Student: The target is a DUF6916 family protein from Roseateles, possibly just one domain of it.

Target sequence: MEPSYPQHQTFAPLLGERFELQYAGGETLSAELIEARPLGKAWLEGGRAPFSLLFKGPSAPALPQQIFRLAHPALQALDVFLVPVEAHADGVRYEAVFN

Starting minibinder: MKYEIFLLSPSKSPLEVTEEDALAILREYIDKGEDKLAEVEIKGEKFPVVIRIFKSEDPNVFTVTVHFTLLEYANSPDAPKYTKAFVFKVRRLQ

In silico complex, binder last:
């Protein structure tokens, strides 16, 4: 049994929903999916087209780029590389890029 | 156009991609002013690269990210282990 990596269409219906992000030490962070953006054609023929996600987490602490375990009731849990891209008064934005 | 560029985020990825590699891509694409997809080769390895631009409250300051993933893992659930990102703060100079 091989897990498949999700597609842009997996996340698009979940815009505005909260996801749990587990990080180092077993701690979790709740973040809202605020953007799901297709980026272009698949790199490999027959493969997944690349896309990005933007999550809004709490304004503090800002976590460093790392692999998070992403969870939502509609999804199988998966590992995602998230990168903090902006810190705003209302939250830190984290980007995931699915090449 | 002239820019001051600062690296904001240290990388913890084992991927052998350097700050210099990321800066070269940034400088090539920053004047185009929009998100870009590119494929690059570094030390014989191929990387799909995503460049994203995030505006700030100051119209002359942006955050730019450069994401590398090793091509052979791009559609794999293991892709996060083979991803490295660089986050730059960029100031446009007059």
């Amino acid at each position: 049994m091989e897990p498949s990596y999700p597609q842009h269409q997996t996340f698009a219906p979940l815009l505005g929903e909260r996801f749990e992000l587990q990080y180092a030490g077993g701690e979790t962070l709740s973040a809202e999916l605020i953007e799901a953006r297709p980026l272009g054609k698949a790199w490999l023929e027959g493969g997944r087209a690349p896309f990005s996600l933007l999550f809004k987490g709490p304004s503090a602490p800002a976590l460093p780029q790392q692999i998070f375990r992403l969870a939502h009731p509609a999804l199988q849990a998966l590992d995602v590389f998230l990168v903090p891209v902006e810190a705003h008064a209302d939250g830190v934005r984290y980007e995931a890029v699915f090449n | 156009m002239k820019y001051e560029i600062f690296l904001l985020s240290p990388s913890k990825s084992p991927l052998e991609v350097t700050e210099e590699d990321a800066l070269a891509i940034l400088r090539e694409y920053i004047d185009k002013g929009e998100d870009k997809l590119a494929e690059v080769e570094i030390k014989g390895e191929k990387f799909p690269v995503v460049i994203r631009i995030f505006k700030s409250e100051d119209p002359n300051v942006f955050t730019v990210t450069v994401h590398f993933t090793l091509l052979e893992y791009a559609n794999s659930p293991d892709a996060p282990k083979y991803t490295k990102a660089f986050v730059f703060k960029v100031r446009r100079l007059q």

Tutor: All the structures and binding effects here are computed, not measured.

Student: The first variant makes A38→L and T63→R in the binder's strands. A38 only grazes the target's W43, and T63 its V85. True or false: the binder is no longer predicted to bind as well as at the start.

Tutor: False; it is predicted to bind better, and becomes the current lead. L38 still only grazes W43, while R63 hydrogen-bonds to the backbone of V85 and lies against the target's E86. Arginine's reach may help, but either change could be responsible.

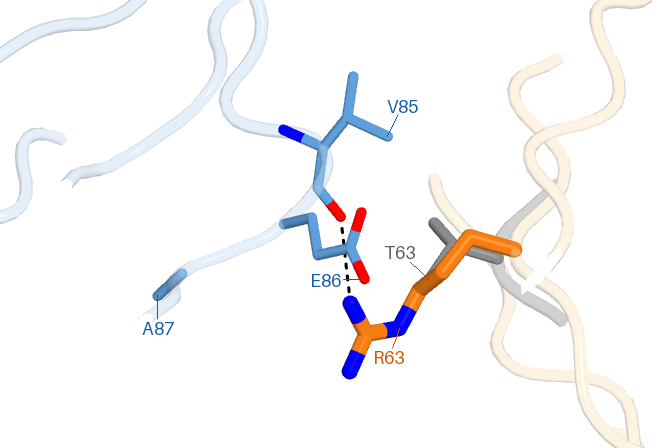
T63→R near the target's V85 and E86, with the old side chain gray, the new one orange and target residues blue. These views use one predicted model apiece and draw its polar contacts as dashes; some don't hold up in repeat predictions, and the text doesn't count them.

Student: Binder F54 rests on the target's L54, V85 and E95. Binder A85 touches target V83 and makes a backbone hydrogen bond to Q65. Do F54→Y and A85→R favour or disfavour the predicted complex?

Tutor: They strongly disfavour it. Y54 adds a hydrogen bond to E95, but R85 gives up both of alanine's contacts and lies against the target's F81. A long, charged side chain may fit this greasy patch poorly, though the tyrosine could contribute too.

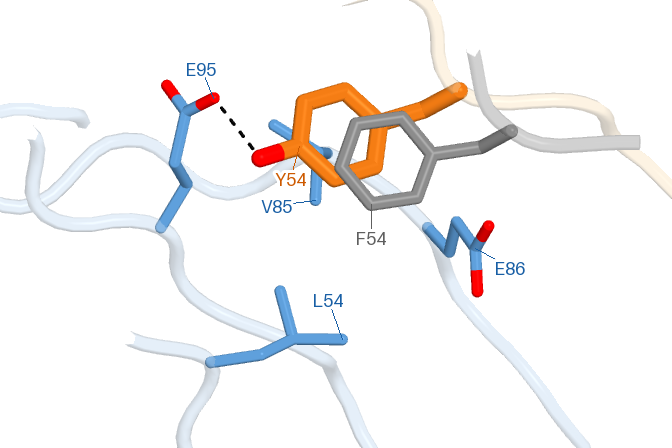
F54→Y among the target's L54, V85, E86 and E95.

Student: Binder L37 nestles against the target's L39, W43 and P50. Is predicted binding lost with L37→N and A85→S?

Tutor: Yes, it declines. N37 hydrogen-bonds to the backbone of L39 but leaves P50, while S85 keeps the bond to Q65 but leaves V83. Both put polar groups beside hydrophobic surfaces, so either could be costly.

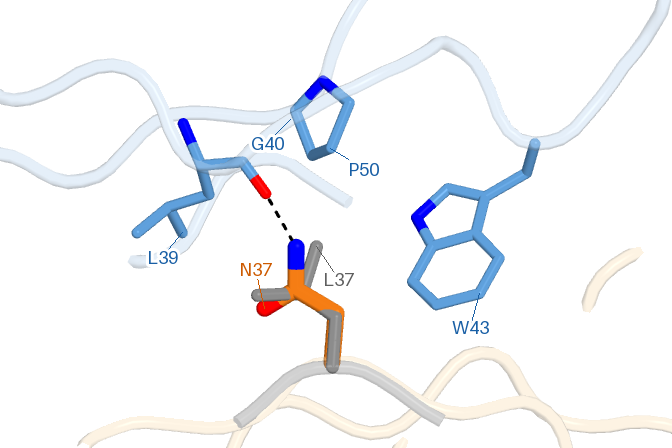
L37→N beside the target's L39, W43 and P50.

Student: Binder S9, in a loop, hydrogen-bonds to the target's Q65, and binder T83 touches its F81. True or false: with S9→R and T83→S, modelled binding falls below the current lead's.

Tutor: False; it is about as good, and the lead stays. R9 trades Q65 for a hydrogen bond to the backbone of target P84, and S83 still touches F81. One polar contact may simply replace another.

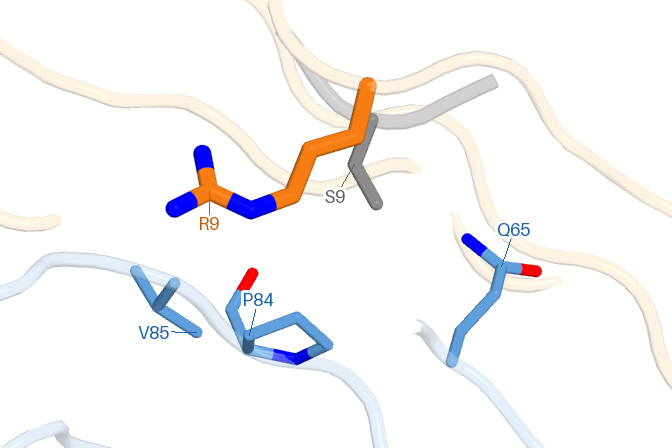
S9→R near the target's Q65 and P84.

Student: Binder A74 touches the target's terminal N99 and makes a backbone hydrogen bond to its R48. Is complex formation predicted to be favoured or disfavoured by A74→S?

Tutor: Neither, so it is not kept. S74 bonds to the backbone of N99 instead of R48. This loop position seems to accept either small side chain.

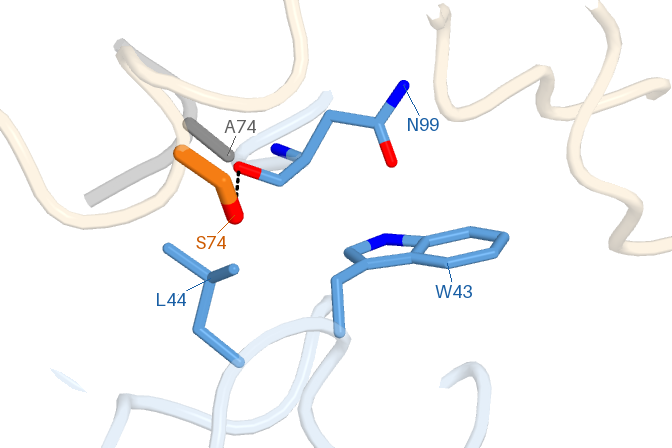
A74→S beside the target's W43, L44 and N99.

Student: Binder R52 forms salt bridges with the target's E35 and E95 and hydrogen-bonds to its S52, though the target's positive R37 is close. Does R52→A cost any predicted binding?

Tutor: Yes, binding declines. Alanine barely reaches R37 and E95, and the salt bridges and hydrogen bond vanish. Pairing with two glutamates apparently outweighs any repulsion from R37.

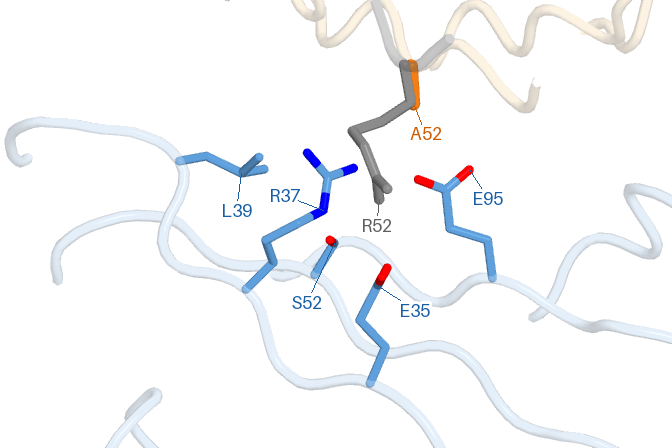
R52→A among the target's E35, R37, S52 and E95.

Student: Binder L38 skims the target's W43, and binder V87 skims its V83, P84 and V85. True or false: L38→S with V87→N leaves predicted binding weaker.

Tutor: True, much weaker. S38 still skims W43, and N87 touches V83 and hydrogen-bonds to the backbone of P84. Elsewhere, binder T65 loses target V85, and binder A85 loses V83. Replacing two hydrophobic strand residues may unsettle the binder's sheet, since their own contacts explain little.

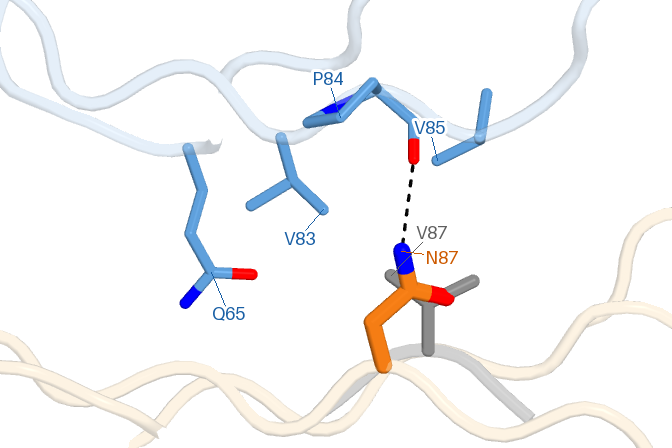
V87→N near the target's V83, P84 and V85.

Student: Binder N75 touches the target's Y5 and hydrogen-bonds to the backbone of its R48. Binder K84 hardly meets target F81. Do N75→S and K84→I favour or disfavour the modelled complex?

Tutor: They favour it, and this becomes the current lead. S75 keeps both contacts and adds a backbone-to-backbone hydrogen bond with N99. I84 only brushes Q65 and F81, but a branched side chain suits a strand and may steady it. The credit cannot be divided.

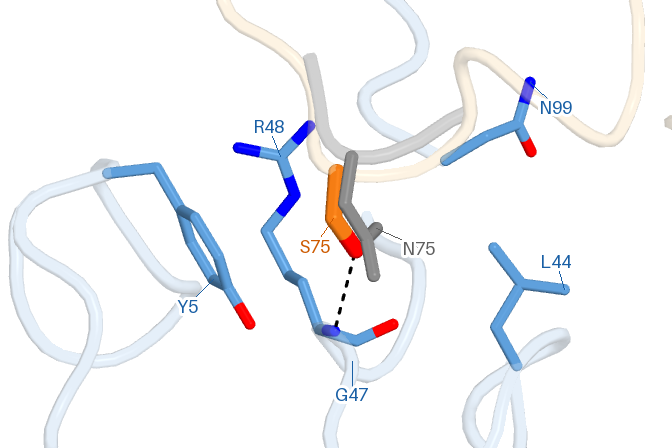
N75→S among the target's Y5, R48 and N99.

Student: Binder L37 now lies on the target's L39 and W43, and binder L71, in a loop, on its L44. Is predicted binding lost with L37→A and L71→F?

Tutor: Yes, it drops sharply. A37 touches only P50, F71 finds no lasting contact, and binder A74 comes away from W43 and L44. Losing hydrophobic cover over this target loop is the likely cause, from either change or both.

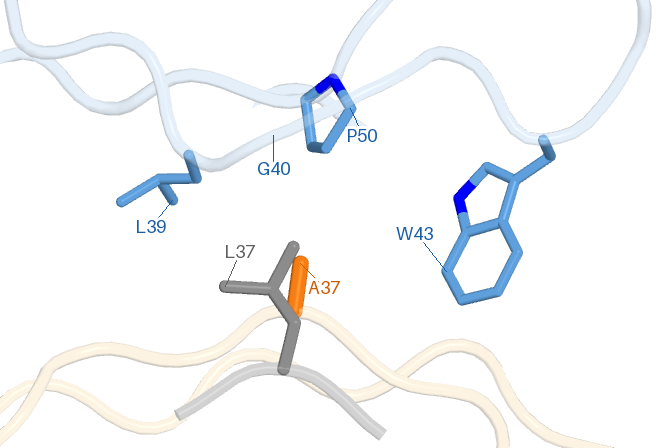
L37→A beside the target's L39, W43 and P50.

Student: Binder R63 bonds to the backbone of target V85, and binder S75 contacts Y5, R48 and N99. True or false: reverting both, with R63→T and S75→N, weakens predicted binding.

Tutor: False; it is about level, and the lead keeps R63 and S75. T63 also bonds to the backbone of V85, and N75 to those of R48 and N99. Neither side chain seems essential, which hints that L38 and I84 mattered in the earlier gains.

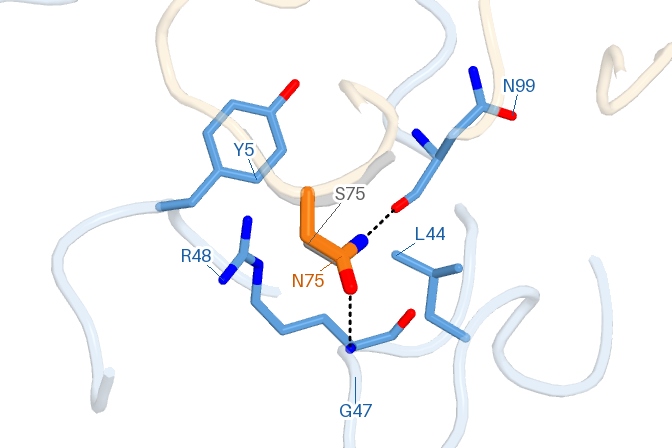
S75→N among the target's Y5, R48 and N99.

Student: Binder D35 forms a salt bridge with the target's R37, and binder A85 still meets Q65 and V83. Is the predicted complex favoured or disfavoured by D35→W and A85→Y?

Tutor: Heavily disfavoured. W35 swaps the salt bridge for contact with target L39. Y85 spreads over F81, V83 and V97 but loses the backbone bond to Q65, as arginine did. Bulk there may push the chains apart, though the missing charge pair could also matter.

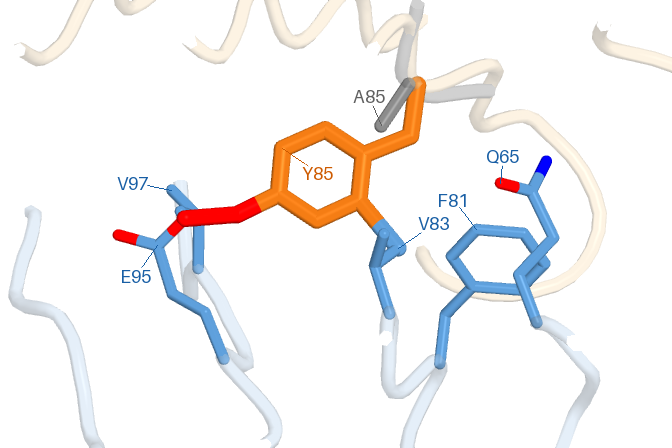
A85→Y among the target's Q65, F81, V83 and V97.

Student: Binder F54 currently covers the target's V85, E86 and E95. Is modelled binding lost with F54→V and A85→F, which again replaces the alanine by Q65 and V83?

Tutor: Yes, it falls a long way. V54 reaches only V85. F85 touches F81 and V83 without the Q65 bond, and binder P80 and T83 both leave F81. All three large residues at binder position 85 lose that bond, which suggests crowding, although each comes with a second change.

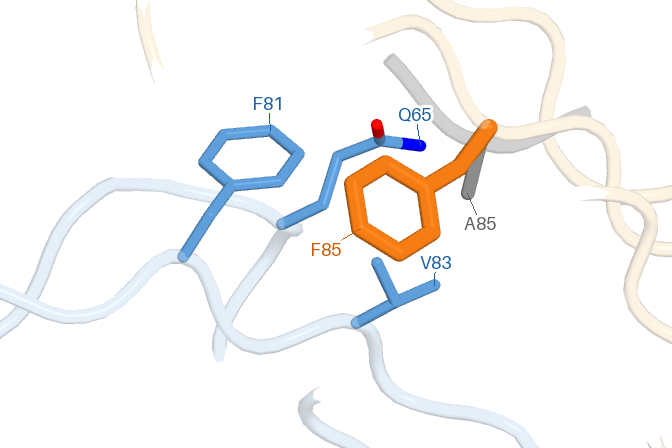
A85→F beside the target's Q65, F81 and V83.

Student: Binder P48, in a strand, sits against the target's W43. True or false: with P48→A, the binder is expected to bind less well than the current lead.

Tutor: False; it is expected to bind better, and takes over as the lead. A48 still touches W43, and binder E39 now does too. Proline lacks a backbone NH and constrains a strand, so removing it may let the sheet settle against the tryptophan.

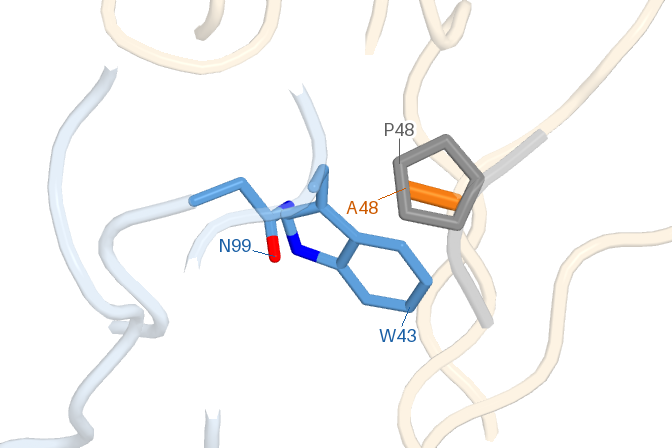
P48→A near the target's W43 and N99.

Student: Binder R52 still bridges the target's E35 and E95. Does R52→Y favour or disfavour complex formation in the predictions?

Tutor: It disfavours it. Y52 hydrogen-bonds to the target's E35, R37 and S52 and touches L39 and E95, yet forms no salt bridges. Since both alanine and tyrosine fall short, positive charge probably matters more here than filling space.

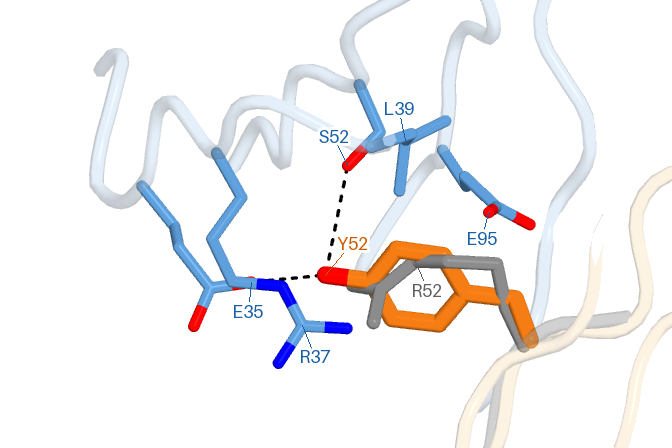
R52→Y among the target's E35, R37, S52 and E95.

Student: Binder L37 touches the target's L39, W43 and P50, and binder E39 leans on W43. Is predicted binding lost with L37→Q and E39→P?

Tutor: No, it is preserved, and the lead is unchanged. Both new residues touch W43, and Q37 hydrogen-bonds to the backbones of target G40 and K41. Glutamine's length may allow it to compensate where asparagine and alanine could not, but those came with different partner changes.

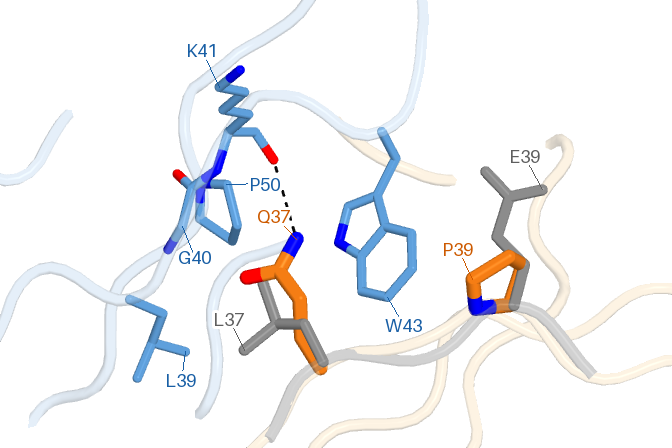
L37→Q and E39→P near the target's G40, K41 and W43.

Student: Binder A48 contacts the target's W43, and binder V50 its V97. True or false: A48→V with V50→R lowers predicted binding.

Tutor: False; it is much the same, so neither is adopted. V48 stays on W43, while R50 leaves V97 to touch target L39 and P50 and hydrogen-bond to N99. Binder R52 loses its salt bridge to E35, so gains and losses may cancel.

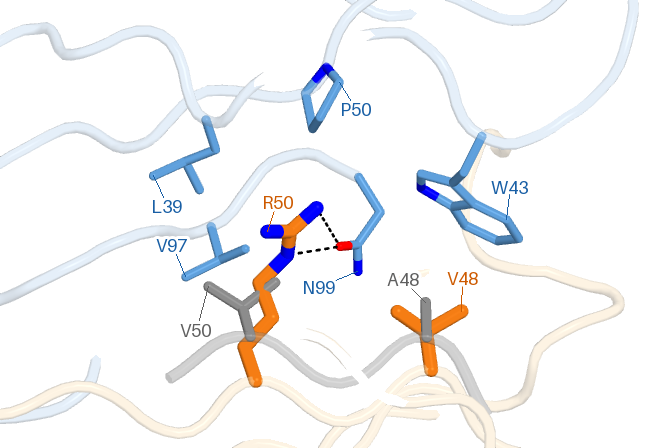
V50→R and A48→V near the target's L39, W43, P50 and N99.

Student: Binder E39 rests against the target's W43. Is the modelled complex favoured or disfavoured by E39→V?

Tutor: Neither, and the lead stands. V39 touches W43 too, as proline did, so this contact seems not to need a charge.

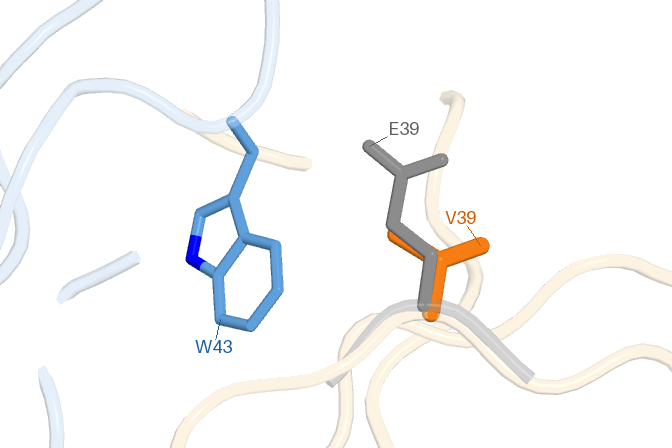
E39→V beside the target's W43.

Student: Which design is best overall?

Tutor: The current lead, carrying A38→L, T63→R, N75→S, K84→I and P48→A. It is predicted to bind far better than the starting design, with a confidently modelled interface.

Final sequence: MKYEIFLLSPSKSPLEVTEEDALAILREYIDKGEDKLLEVEIKGEKFAVVIRIFKSEDPNVFRVTVHFTLLEYASSPDAPKYTIAFVFKVRRLQ

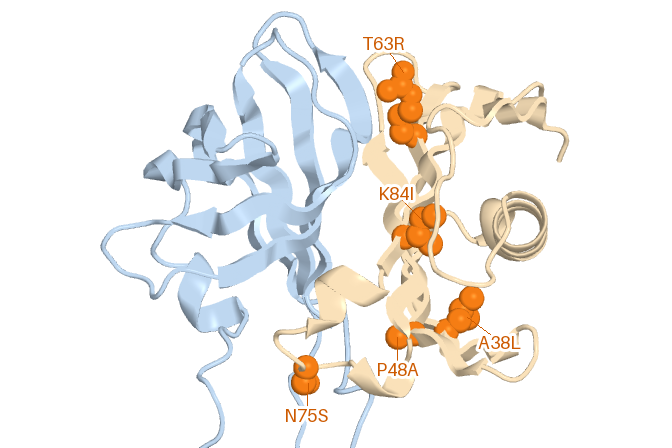
The whole final complex, with the target pale blue, the binder pale orange and side chains that differ from the start as orange spheres.

Student: What does this target want from a binder?

Tutor: The predictions favour a sheet that combines hydrophobic contact with well-placed charge. The clearest case is arginine at binder position 52, between the target's E35 and E95. Nearby, the best design pairs D35 with target R37 and lays F54 over target L54, V85 and E95. Its T65 and H67 bond to E95 and its P80 touches I67 and F81, though these three are never varied.

Around the target's W43 and L44, the predictions favour leucine at binder position 71, leucine or perhaps glutamine at 37, and alanine or valine rather than proline at 48. They favour a small alanine at binder position 85, keeping both the backbone bond to Q65 and the contact with V83. Hydrophobic residues at binder positions 38, 84 and 87 may help despite scant target contact, while 9, 39, 63, 74 and 75 look tolerant.

The predictions argue against removing the charge at 52 and, less certainly because the changes are paired, against bulk at 85 or stripping hydrophobic side chains from the strands and the W43 patch. An added hydrogen bond alone does not reliably improve predicted binding.